# Designing a minibinder against a BrnT family toxin

The target is a BrnT family toxin from Sphaerochaeta, though the sequence shown may be only one domain of it. BrnT proteins are the toxin half of a bacterial toxin-antitoxin pair.

Target sequence: MYTWDPEKSKKNKKKHGFSFEDIADVFDDPNLLDWADWEHSTLEETRYQCIGRHGIYLVIMIAYTDRNGVIRIISAREASPREKKAYYEYEEKRR

The site combines a strand running through L33, D34, W35 and A36 with a helix carrying R82, E83, K85, A86, E89, Y90, K93 and R94. W38 and E39 sit beside the strand, and Y48, Y64 and D66 lie on neighboring strands. It is a mixed surface: aromatic rings and small apolar patches set among charges of both signs.

The binder is an 88-residue minibinder.

Starting design: MTDTLDLSPVDPDDEGRFWPVEVTIDGRPVEAYAVVLDGHIITVPLRDDDGRWLRGSPMPLAERDDPAALARTAEHLREHLREWEASR

Here is the predicted structure of the unmutated complex.
């Protein structure tokens, strides 16, 4: 189950070429690599970051919250070169 | 009382590379790797041959030798492991 701010999703599409709806399938990636983002978390809501695939060629970094299985997408962008390196090395170790 | 997190194998200049690190939680060894991204070391425990790593626990790179930061990170790792155990 996913939710997001529609205005942020539209802005994301203008800025990065995809809306949150376009890339929500990243969370179905069996090789998803995620971690807590303590610097942006509050006592009420923990934030997370993840790196995963969208389609064959895109590797996406997503900032989100997860509250009882409800994922709220906050931002999404193409992963940086170092983030892609981490994702590919993680994927290779899992094979 | 015996949680340890030995991040000494990690080269902070080789970002994006996973390093095997020695982790002990409640006196028991935990297979884990660490990766440096964006000023943080993210420690990721391995569980399950279904191939999914458990959620990572970041700490600021600048704090990698700080016993308080290492203890906080170990506590986060314990929480992730407990959630895994409860979900089995």
């Amino acid at each position: 189950m996913y939710t997001w701010d529609p205005e942020k999703s539209k802005k994301n599409k203008k800025k990065h070429g995809f809306s949150f709806e376009d890339i929500a399938d990243v969370f179905d990636d069996p090789n998803l690599l995620d971690w807590a983002d303590w610097e942006h978390s509050t006592l009420e809501e923990t934030r997370y970051q993840c790196i995963g695939r969208h389609g064959i060629y895109l590797v996406i970094m997503i900032a989100y919250t997860d509250r009882n299985g409800v994922i709220r997408i906050i931002s999404a962008r193409e992963a940086s070169p170092r983030e892609k390196k981490a994702y590919y090395e993680y994927e290779e170790k899992r094979r | 009382m015996t949680d340890t997190l030995d991040l000494s194998p990690v080269d902070p200049d080789d970002e994006g590379r996973f390093w095997p690190v020695e982790v002990t939680i409640d006196g028991r060894p935990v297979e884990a790797y660490a990766v440096v991204l964006d000023g943080h070391i993210i420690t990721v425990p391995l569980r399950d041959d279904d191939g999914r790593w458990l959620r990572g626990s970041p700490m600021p790179l600048a704090e990698r030798d700080d016993p308080a930061a290492l203890a906080r990170t170990a506590e986060h790792l314990r929480e992730h492991l407990r959630e895994w155990e409860a979900s089995r």

In the starting model, binder loop residues D14 to F18 run along the target's helix, with D14 and E15 facing K85 and R82. Binder R55 pairs with D34, while I42, P58 and H76 cover W35 and W38. Both the complexes and the verdicts on them are computed, not measured, so whether any of these designs binds in reality is unknown. Each mutant below is compared with the best design so far.

## H80F

H80 sits on binder helix 1, near target W38 but without a steady contact. The substitution swaps its imidazole for a phenyl ring.

Once the H80F mutant is considered, binding to the target is expected to increase relative to the best design so far, so F80 is carried forward. F80 now rests against W38, and binder S57 gains a hydrogen bond to the same tryptophan. The likely reason is that an apolar aromatic ring suits the tryptophan surface better than a more polar one.

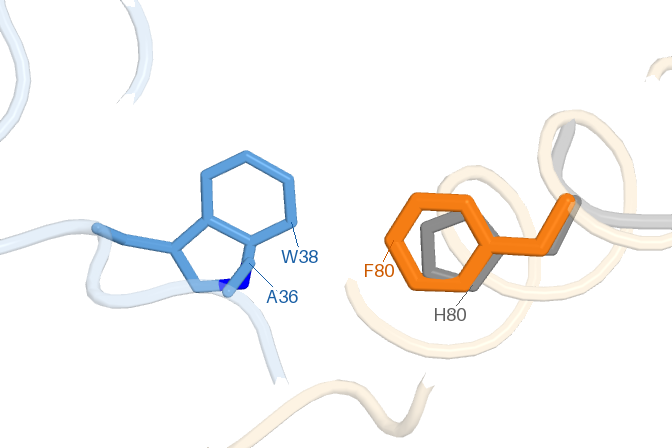
Close-up of H80F near target residues A36 and W38, with the old side chain in gray, the new one in orange and the target in blue. Throughout, dashed lines are the polar contacts of just the one model drawn; the discussion ignores those that don't recur across predictions.

## D38N with P60R

This mutant makes two substitutions. D38, in a binder loop, and P60, on strand 5, both lack steady target contacts.

With D38N and P60R, the binder is predicted to hold the target more firmly, and both changes are kept. N38 forms a hydrogen bond to E83, and R60 forms a salt bridge with E39. Both fit simple electrostatics: the first removes a negative charge near an acidic residue, and the second places a positive charge beside one. The pair is tested together, so the gain cannot be divided between them.

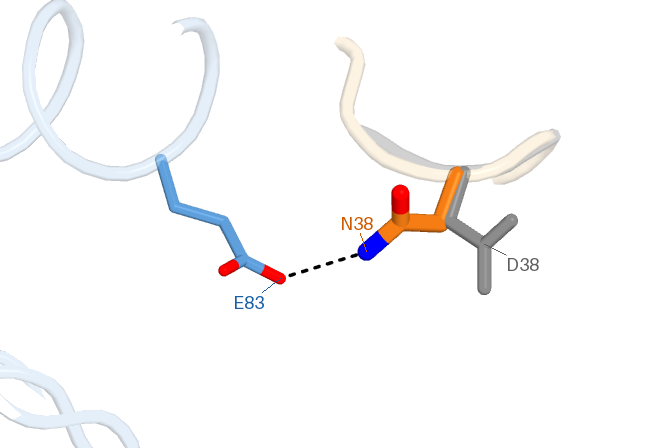
Close-up of D38N beside target residue E83.

## F18Y

F18 lies in the binder loop that follows the target's helix. It packs against L33, A86, E89, Y90 and K93, and its backbone hydrogen-bonds to E89. The substitution adds a single hydroxyl to the ring.

The F18Y mutant is thought to leave this binder much less able to bind the target, and F18 stays. Y18 keeps A86, E89, Y90 and K93 but loses L33 and the backbone hydrogen bond to E89. A plausible reading is that the extra polar group is poorly accommodated where the ring meets apolar L33.

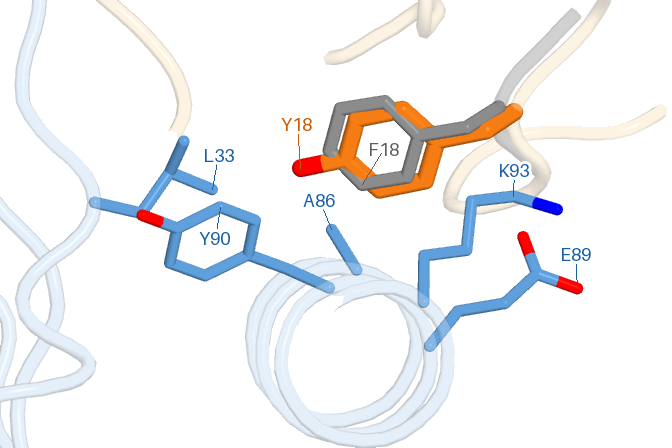
Close-up of F18Y among target residues L33, A86, E89, Y90 and K93.

## G51W with H76I

G51, a binder loop residue, makes only slight contact with R94. H76, on helix 1, packs against W38 and hydrogen-bonds to it. One becomes a large aromatic, the other an aliphatic.

G51W and H76I, when placed in the best design so far, are predicted to shift binding to the target unfavorably, and neither is kept. W51 does cover Y90, K93 and R94, with a backbone hydrogen bond to R94. I76 still packs on W38 but cannot make the hydrogen bond, and F18 loses its contact with K93. The lost polar contact may outweigh the added surface, but the two effects are not separated.

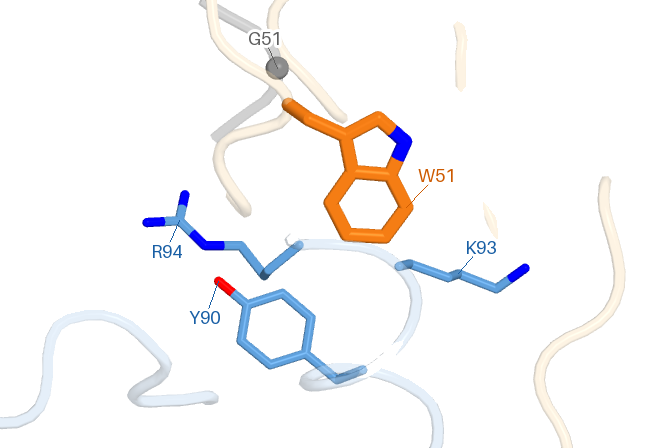
Close-up of G51W near target residues Y90, K93 and R94.

## Y33W with R55E

Y33, on binder strand 3, packs on K93. R55, in a loop, forms a salt bridge with D34 and packs on D34, W35 and Y48. The mutant enlarges the first ring and reverses the charge at the second position.

Once the Y33W and R55E mutant is considered, binding to the target is expected to decrease sharply relative to the best design so far, which therefore stands. W33 still packs on K93, but E55 now sets a negative charge close to D34. Hydrogen bonds made by binder residues E15, H40 and G56 disappear as well. Charge repulsion at D34 is the likeliest contributor, though Y33W cannot be cleared of blame.

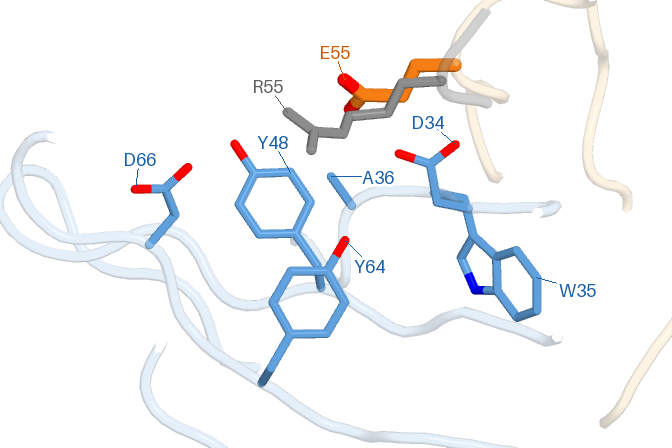
Close-up of R55E near target residues D34, W35, A36, Y48, Y64 and D66.

## I42T

I42 is on binder strand 4, where its aliphatic side chain packs on W35. Threonine is similar in shape but carries a hydroxyl.

With I42T, the binder is predicted to hold the target less firmly, and I42 remains. T42 still touches W35, so the contact itself survives. The probable cost is a smaller apolar surface against the tryptophan.

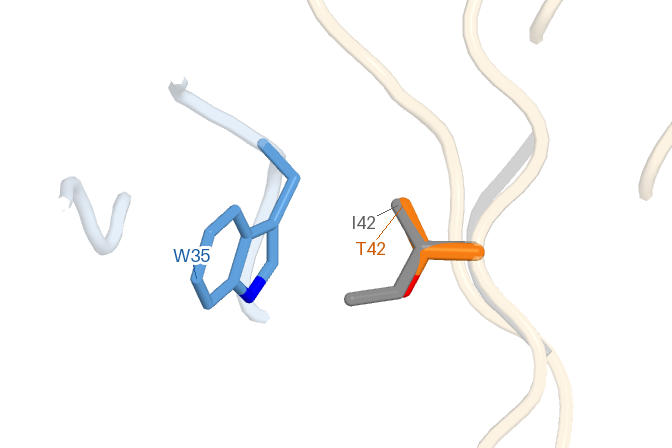
Close-up of I42T against target residue W35.

## L37W with R52F

L37, on binder strand 3, packs against R82, E83 and A86. R52, in a loop, has its positive charge near that of R94. Both become large aromatics.

The L37W and R52F mutant is thought to leave this binder much less able to bind the target, and it is set aside. The model does not settle on a reliable placement for either new side chain, so no new contacts can be described. Tryptophan may simply be too bulky for the space leucine fills, but the shared test leaves the share of each change open.

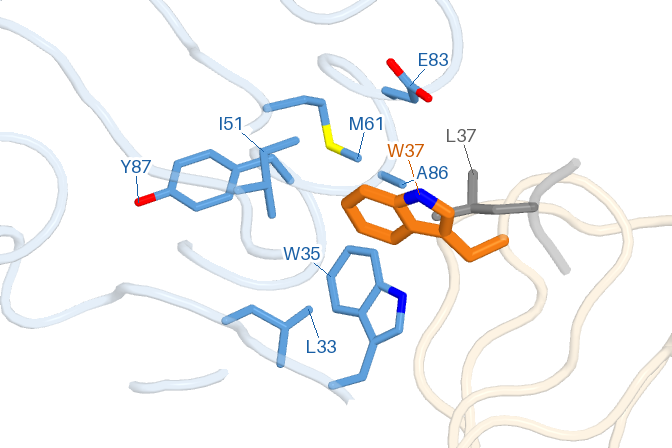
Close-up of L37W with target residues L33, W35, I51, M61, E83, A86 and Y87.

## R17L

R17 sits in the binder loop beside the target's helix, grazing K85 and E89. Leucine removes its charge.

R17L, when placed in the best design so far, is predicted to shift binding to the target strongly and unfavorably, so R17 is retained. L17 grazes the same two residues. The visible losses are next door: the D14 salt bridge with K85 and the backbone-to-backbone hydrogen bond between G16 and A86. Those losses fit the outcome, but the contacts do not show why leucine would cause them.

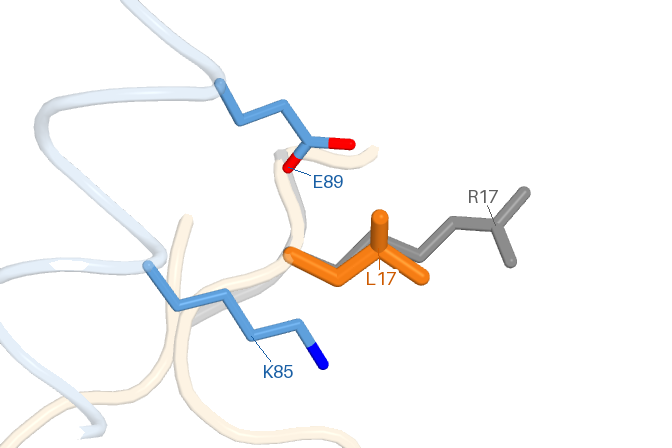
Close-up of R17L near target residues K85 and E89.

## H76V

H76, on binder helix 1, again starts with both packing and a hydrogen bond to W38. Here its replacement by a small aliphatic is tested alone.

Once the H76V mutant is considered, binding to the target is expected to decrease relative to the best design so far, and H76 stays. V76 packs on W38 without the hydrogen bond. S57 loses its own hydrogen bond to W38, and F80 loses its packing there. R55 gains a hydrogen bond to Y64, evidently not enough to compensate. Valine's lack of a polar group is the simplest explanation.

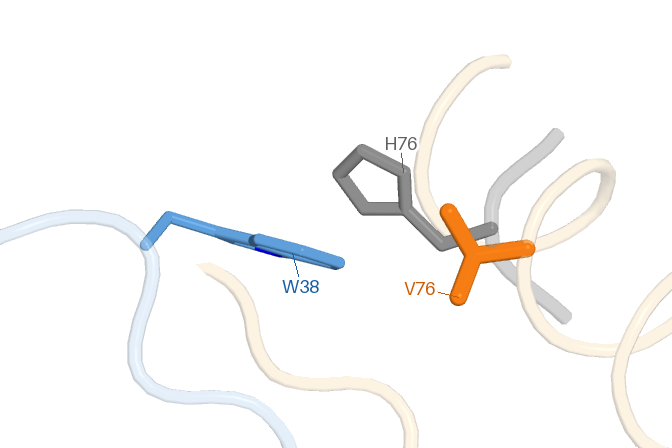
Close-up of H76V against target residue W38.

## I42V with R60K

I42 packs on W35 from binder strand 4, and R60 forms a salt bridge with E39 from strand 5. Both replacements are conservative: a shorter aliphatic and a different positive charge.

With I42V and R60K, the binder is predicted to hold the target less firmly, and neither is adopted. V42 still packs on W35, but K60 only skims E39. New contacts appear elsewhere, including hydrogen bonds from G51's backbone to R94 and from R55 to Y64. The weakened charge pairing and valine's smaller surface could each contribute.

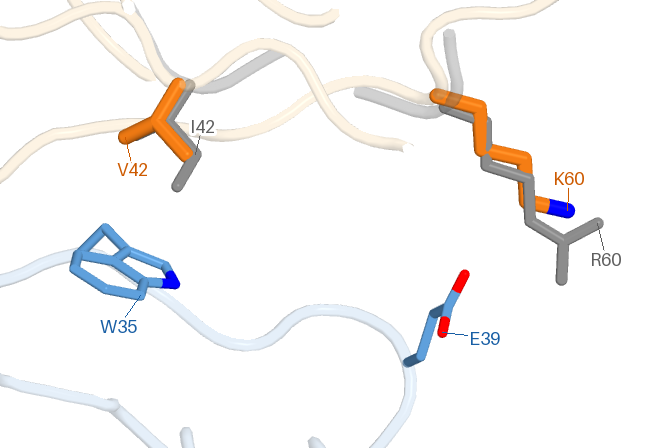
Close-up of I42V and R60K near target residues W35 and E39.

## W53V with F80W

W53, in a binder loop, packs on Y90 and K93. F80, on helix 1, packs on W38. One aromatic is removed and the other enlarged.

The W53V and F80W mutant is thought to leave this binder less able to bind the target, so both original residues stay. V53 turns to L32 and gives up Y90 and K93. W80 still packs on W38, but S57 loses its hydrogen bond there. The lost aromatic surface at position 53 is a reasonable suspect, though the larger ring at 80 may also matter.

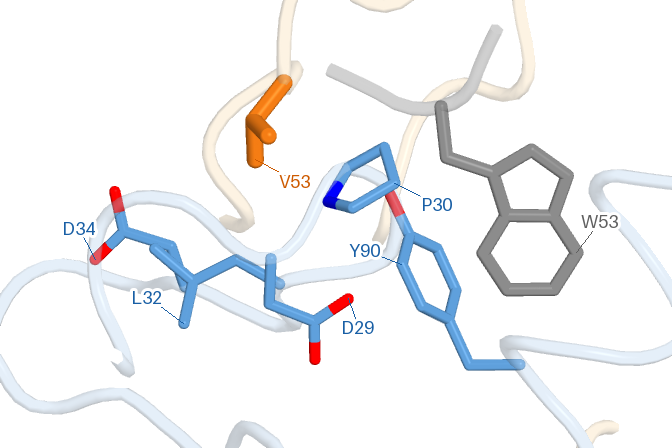
Close-up of W53V, with the old binder laid onto the new pose, near target residues D29, P30, L32, D34 and Y90.

## G16L with P58F

G16, in a binder loop, shares a backbone-to-backbone hydrogen bond with A86. P58, on strand 5, packs on A36 and W38. Both gain bulk.

G16L and P58F, when placed in the best design so far, are predicted to shift binding to the target strongly and unfavorably, and neither goes forward. Neither new side chain has a dependable position in the model. Added bulk at two close-fitting places is the likely problem, but the test cannot say which matters more.

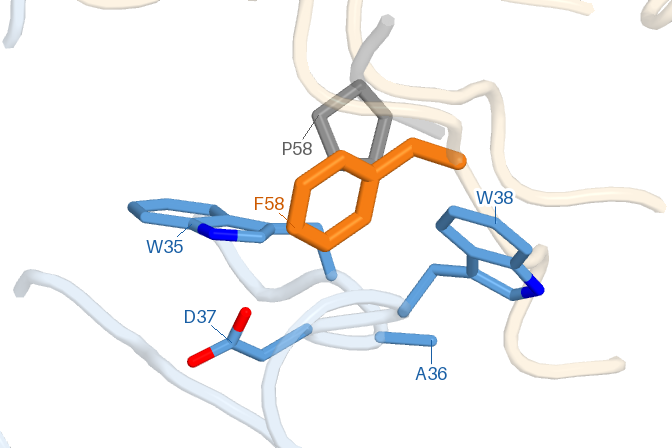
Close-up of P58F near target residues W35, A36, D37 and W38.

## F80Y

F80 packs on W38 from binder helix 1. This substitution keeps the ring and adds a hydroxyl.

Once the F80Y mutant is considered, binding to the target is expected to decrease relative to the best design so far, which keeps F80. Y80 makes only fleeting contact with A36 and W38. The S57 hydrogen bond to W38 and the E15 salt bridge with R82 are also lost. The added polarity probably suits this apolar contact poorly.

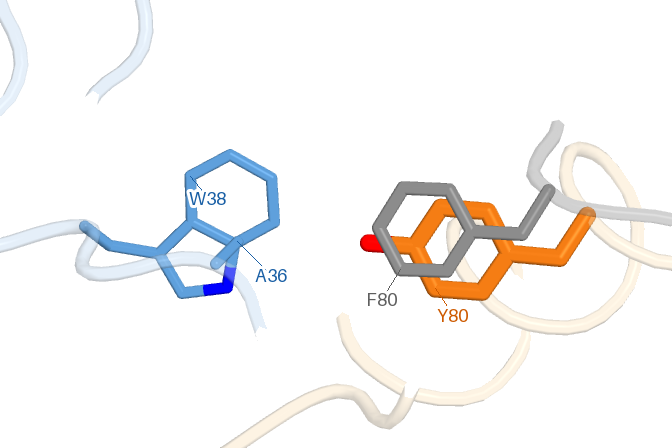
Close-up of F80Y near target residues A36 and W38.

## I42L

I42 still packs on W35. Leucine has the same number of carbons, branched differently.

With I42L, the binder is predicted to hold the target less firmly, and I42 is retained. L42 keeps W35, and new contacts reach R94 and Y64, but G16 loses its backbone-to-backbone hydrogen bond with A86. Since size and polarity are nearly unchanged, side-chain shape may be what counts.

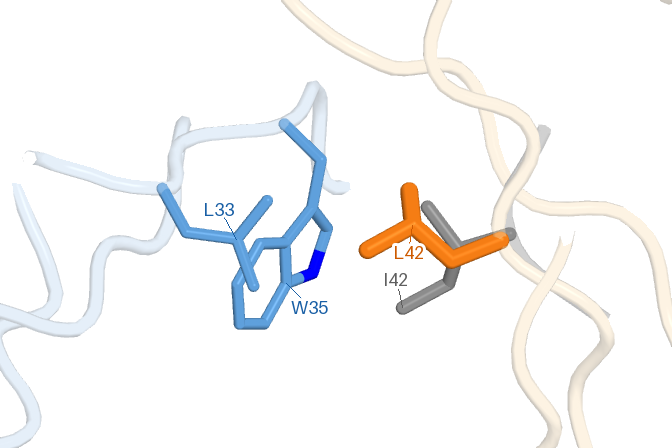
Close-up of I42L near target residues L33 and W35.

## P58S with R60P

P58 packs on A36 and W38, while R60 holds its salt bridge with E39. Both are on binder strand 5. The mutant puts a small polar residue at 58 and returns 60 to proline.

The P58S and R60P mutant is thought to leave this binder less able to bind the target, and P58 and R60 stay. S58 hydrogen-bonds to A36 through both its backbone and its side chain, but P60 has no steady contact. Losing the charge pair with E39 fits the result, as does losing proline's apolar surface.

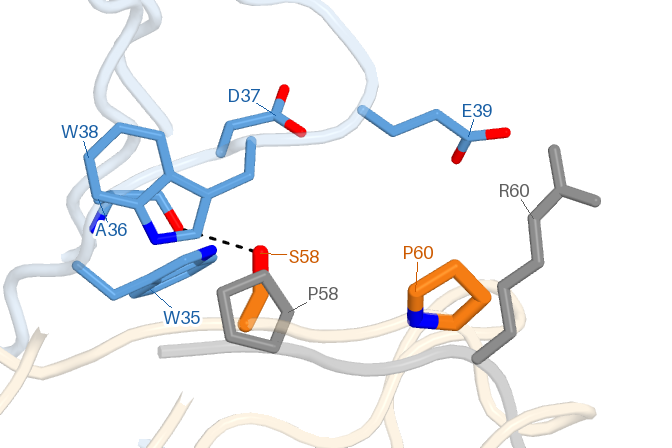
Close-up of P58S and R60P near target residues W35, A36, D37, W38 and E39.

## G56N with T73N

G56, in a binder loop, makes backbone-to-backbone hydrogen bonds with D34 and A36. T73, on helix 1, has no steady target contact. Both become asparagine.

G56N and T73N, when placed in the best design so far, are predicted to shift binding to the target favorably, and both are carried forward. N56 keeps the existing hydrogen bonds, adds one from its side chain to the backbone of D34, and packs on W35. V44 gains L33 and Y90, although W53 gives up Y90 and K93. N73 still touches nothing steadily. The new contacts at 56 offer the clearer explanation, but the substitutions are not tested apart.

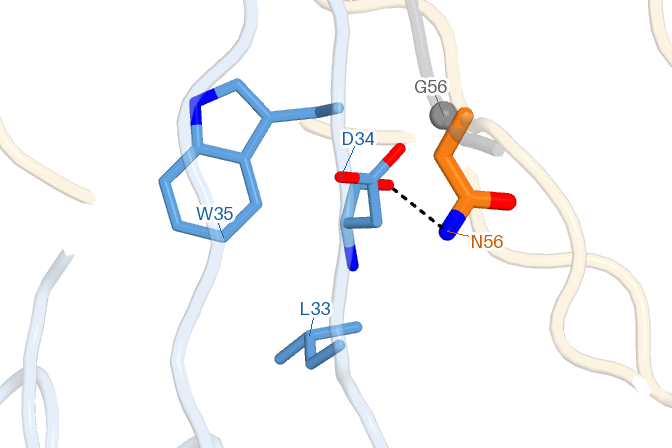
Close-up of G56N near target residues L33, D34 and W35.

## H76Y

H76 packs on W38 from binder helix 1. Tyrosine offers a larger ring that is still partly polar.

Once the H76Y mutant is considered, binding to the target is expected to decrease sharply relative to the best design so far, and H76 stays. Y76 packs on W38, but F80 loses both A36 and W38. The larger ring may crowd its neighbor.

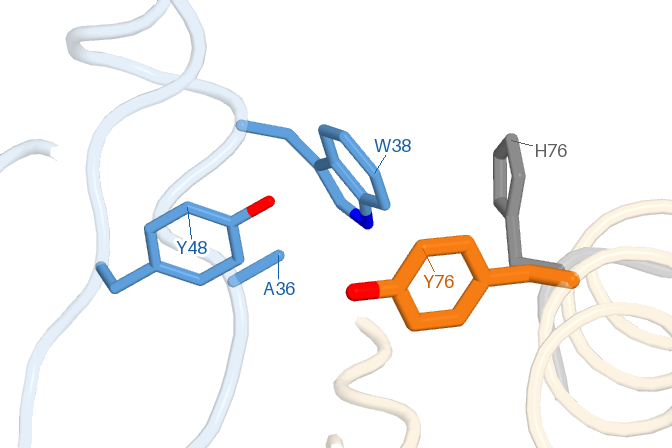
Close-up of H76Y near target residues A36, W38 and Y48.

## The overall best design

The best design carries H80F, D38N, P60R, G56N and T73N, and is predicted to bind far better than the starting design.

Final design: MTDTLDLSPVDPDDEGRFWPVEVTIDGRPVEAYAVVLNGHIITVPLRDDDGRWLRNSPMRLAERDDPAALARNAEHLREFLREWEASR

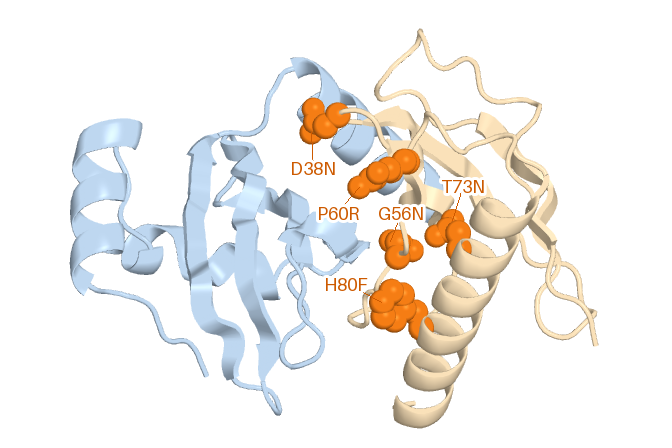
The whole final complex, with the target in pale blue, the binder in pale orange and the side chains that differ from the start as orange spheres.

## What this target wants from a binder

The predictions favor a close apolar cover over W35 and W38. At binder position 42, isoleucine is preferred: threonine and leucine each fare worse alone, and valine does so alongside R60K. Position 80 wants phenylalanine. Histidine and tyrosine are both less favorable there, and tryptophan is no help when paired with W53V. Position 76 favors histidine, since valine and tyrosine each lower predicted binding alone, as does isoleucine beside G51W.

Along the target's helix, F18 should stay free of a hydroxyl, and R17 is worth keeping even though its contacts do not explain why. L37 and G16 look like poor places for bulk, though each was enlarged only alongside another change.

Charge should complement the target. Arginine at 55 suits D34, and arginine at 60 suits E39, with lysine and proline both less favorable in paired tests. Asparagine at 38 suits E83, and asparagine at 56 suits the strand at D34 and W35, though both arrived with partners. The things to avoid are negative charge near D34, extra polarity against the apolar contacts, and the assumption that more surface means better binding: W51 touches more of the target, yet its mutant is predicted to be weaker.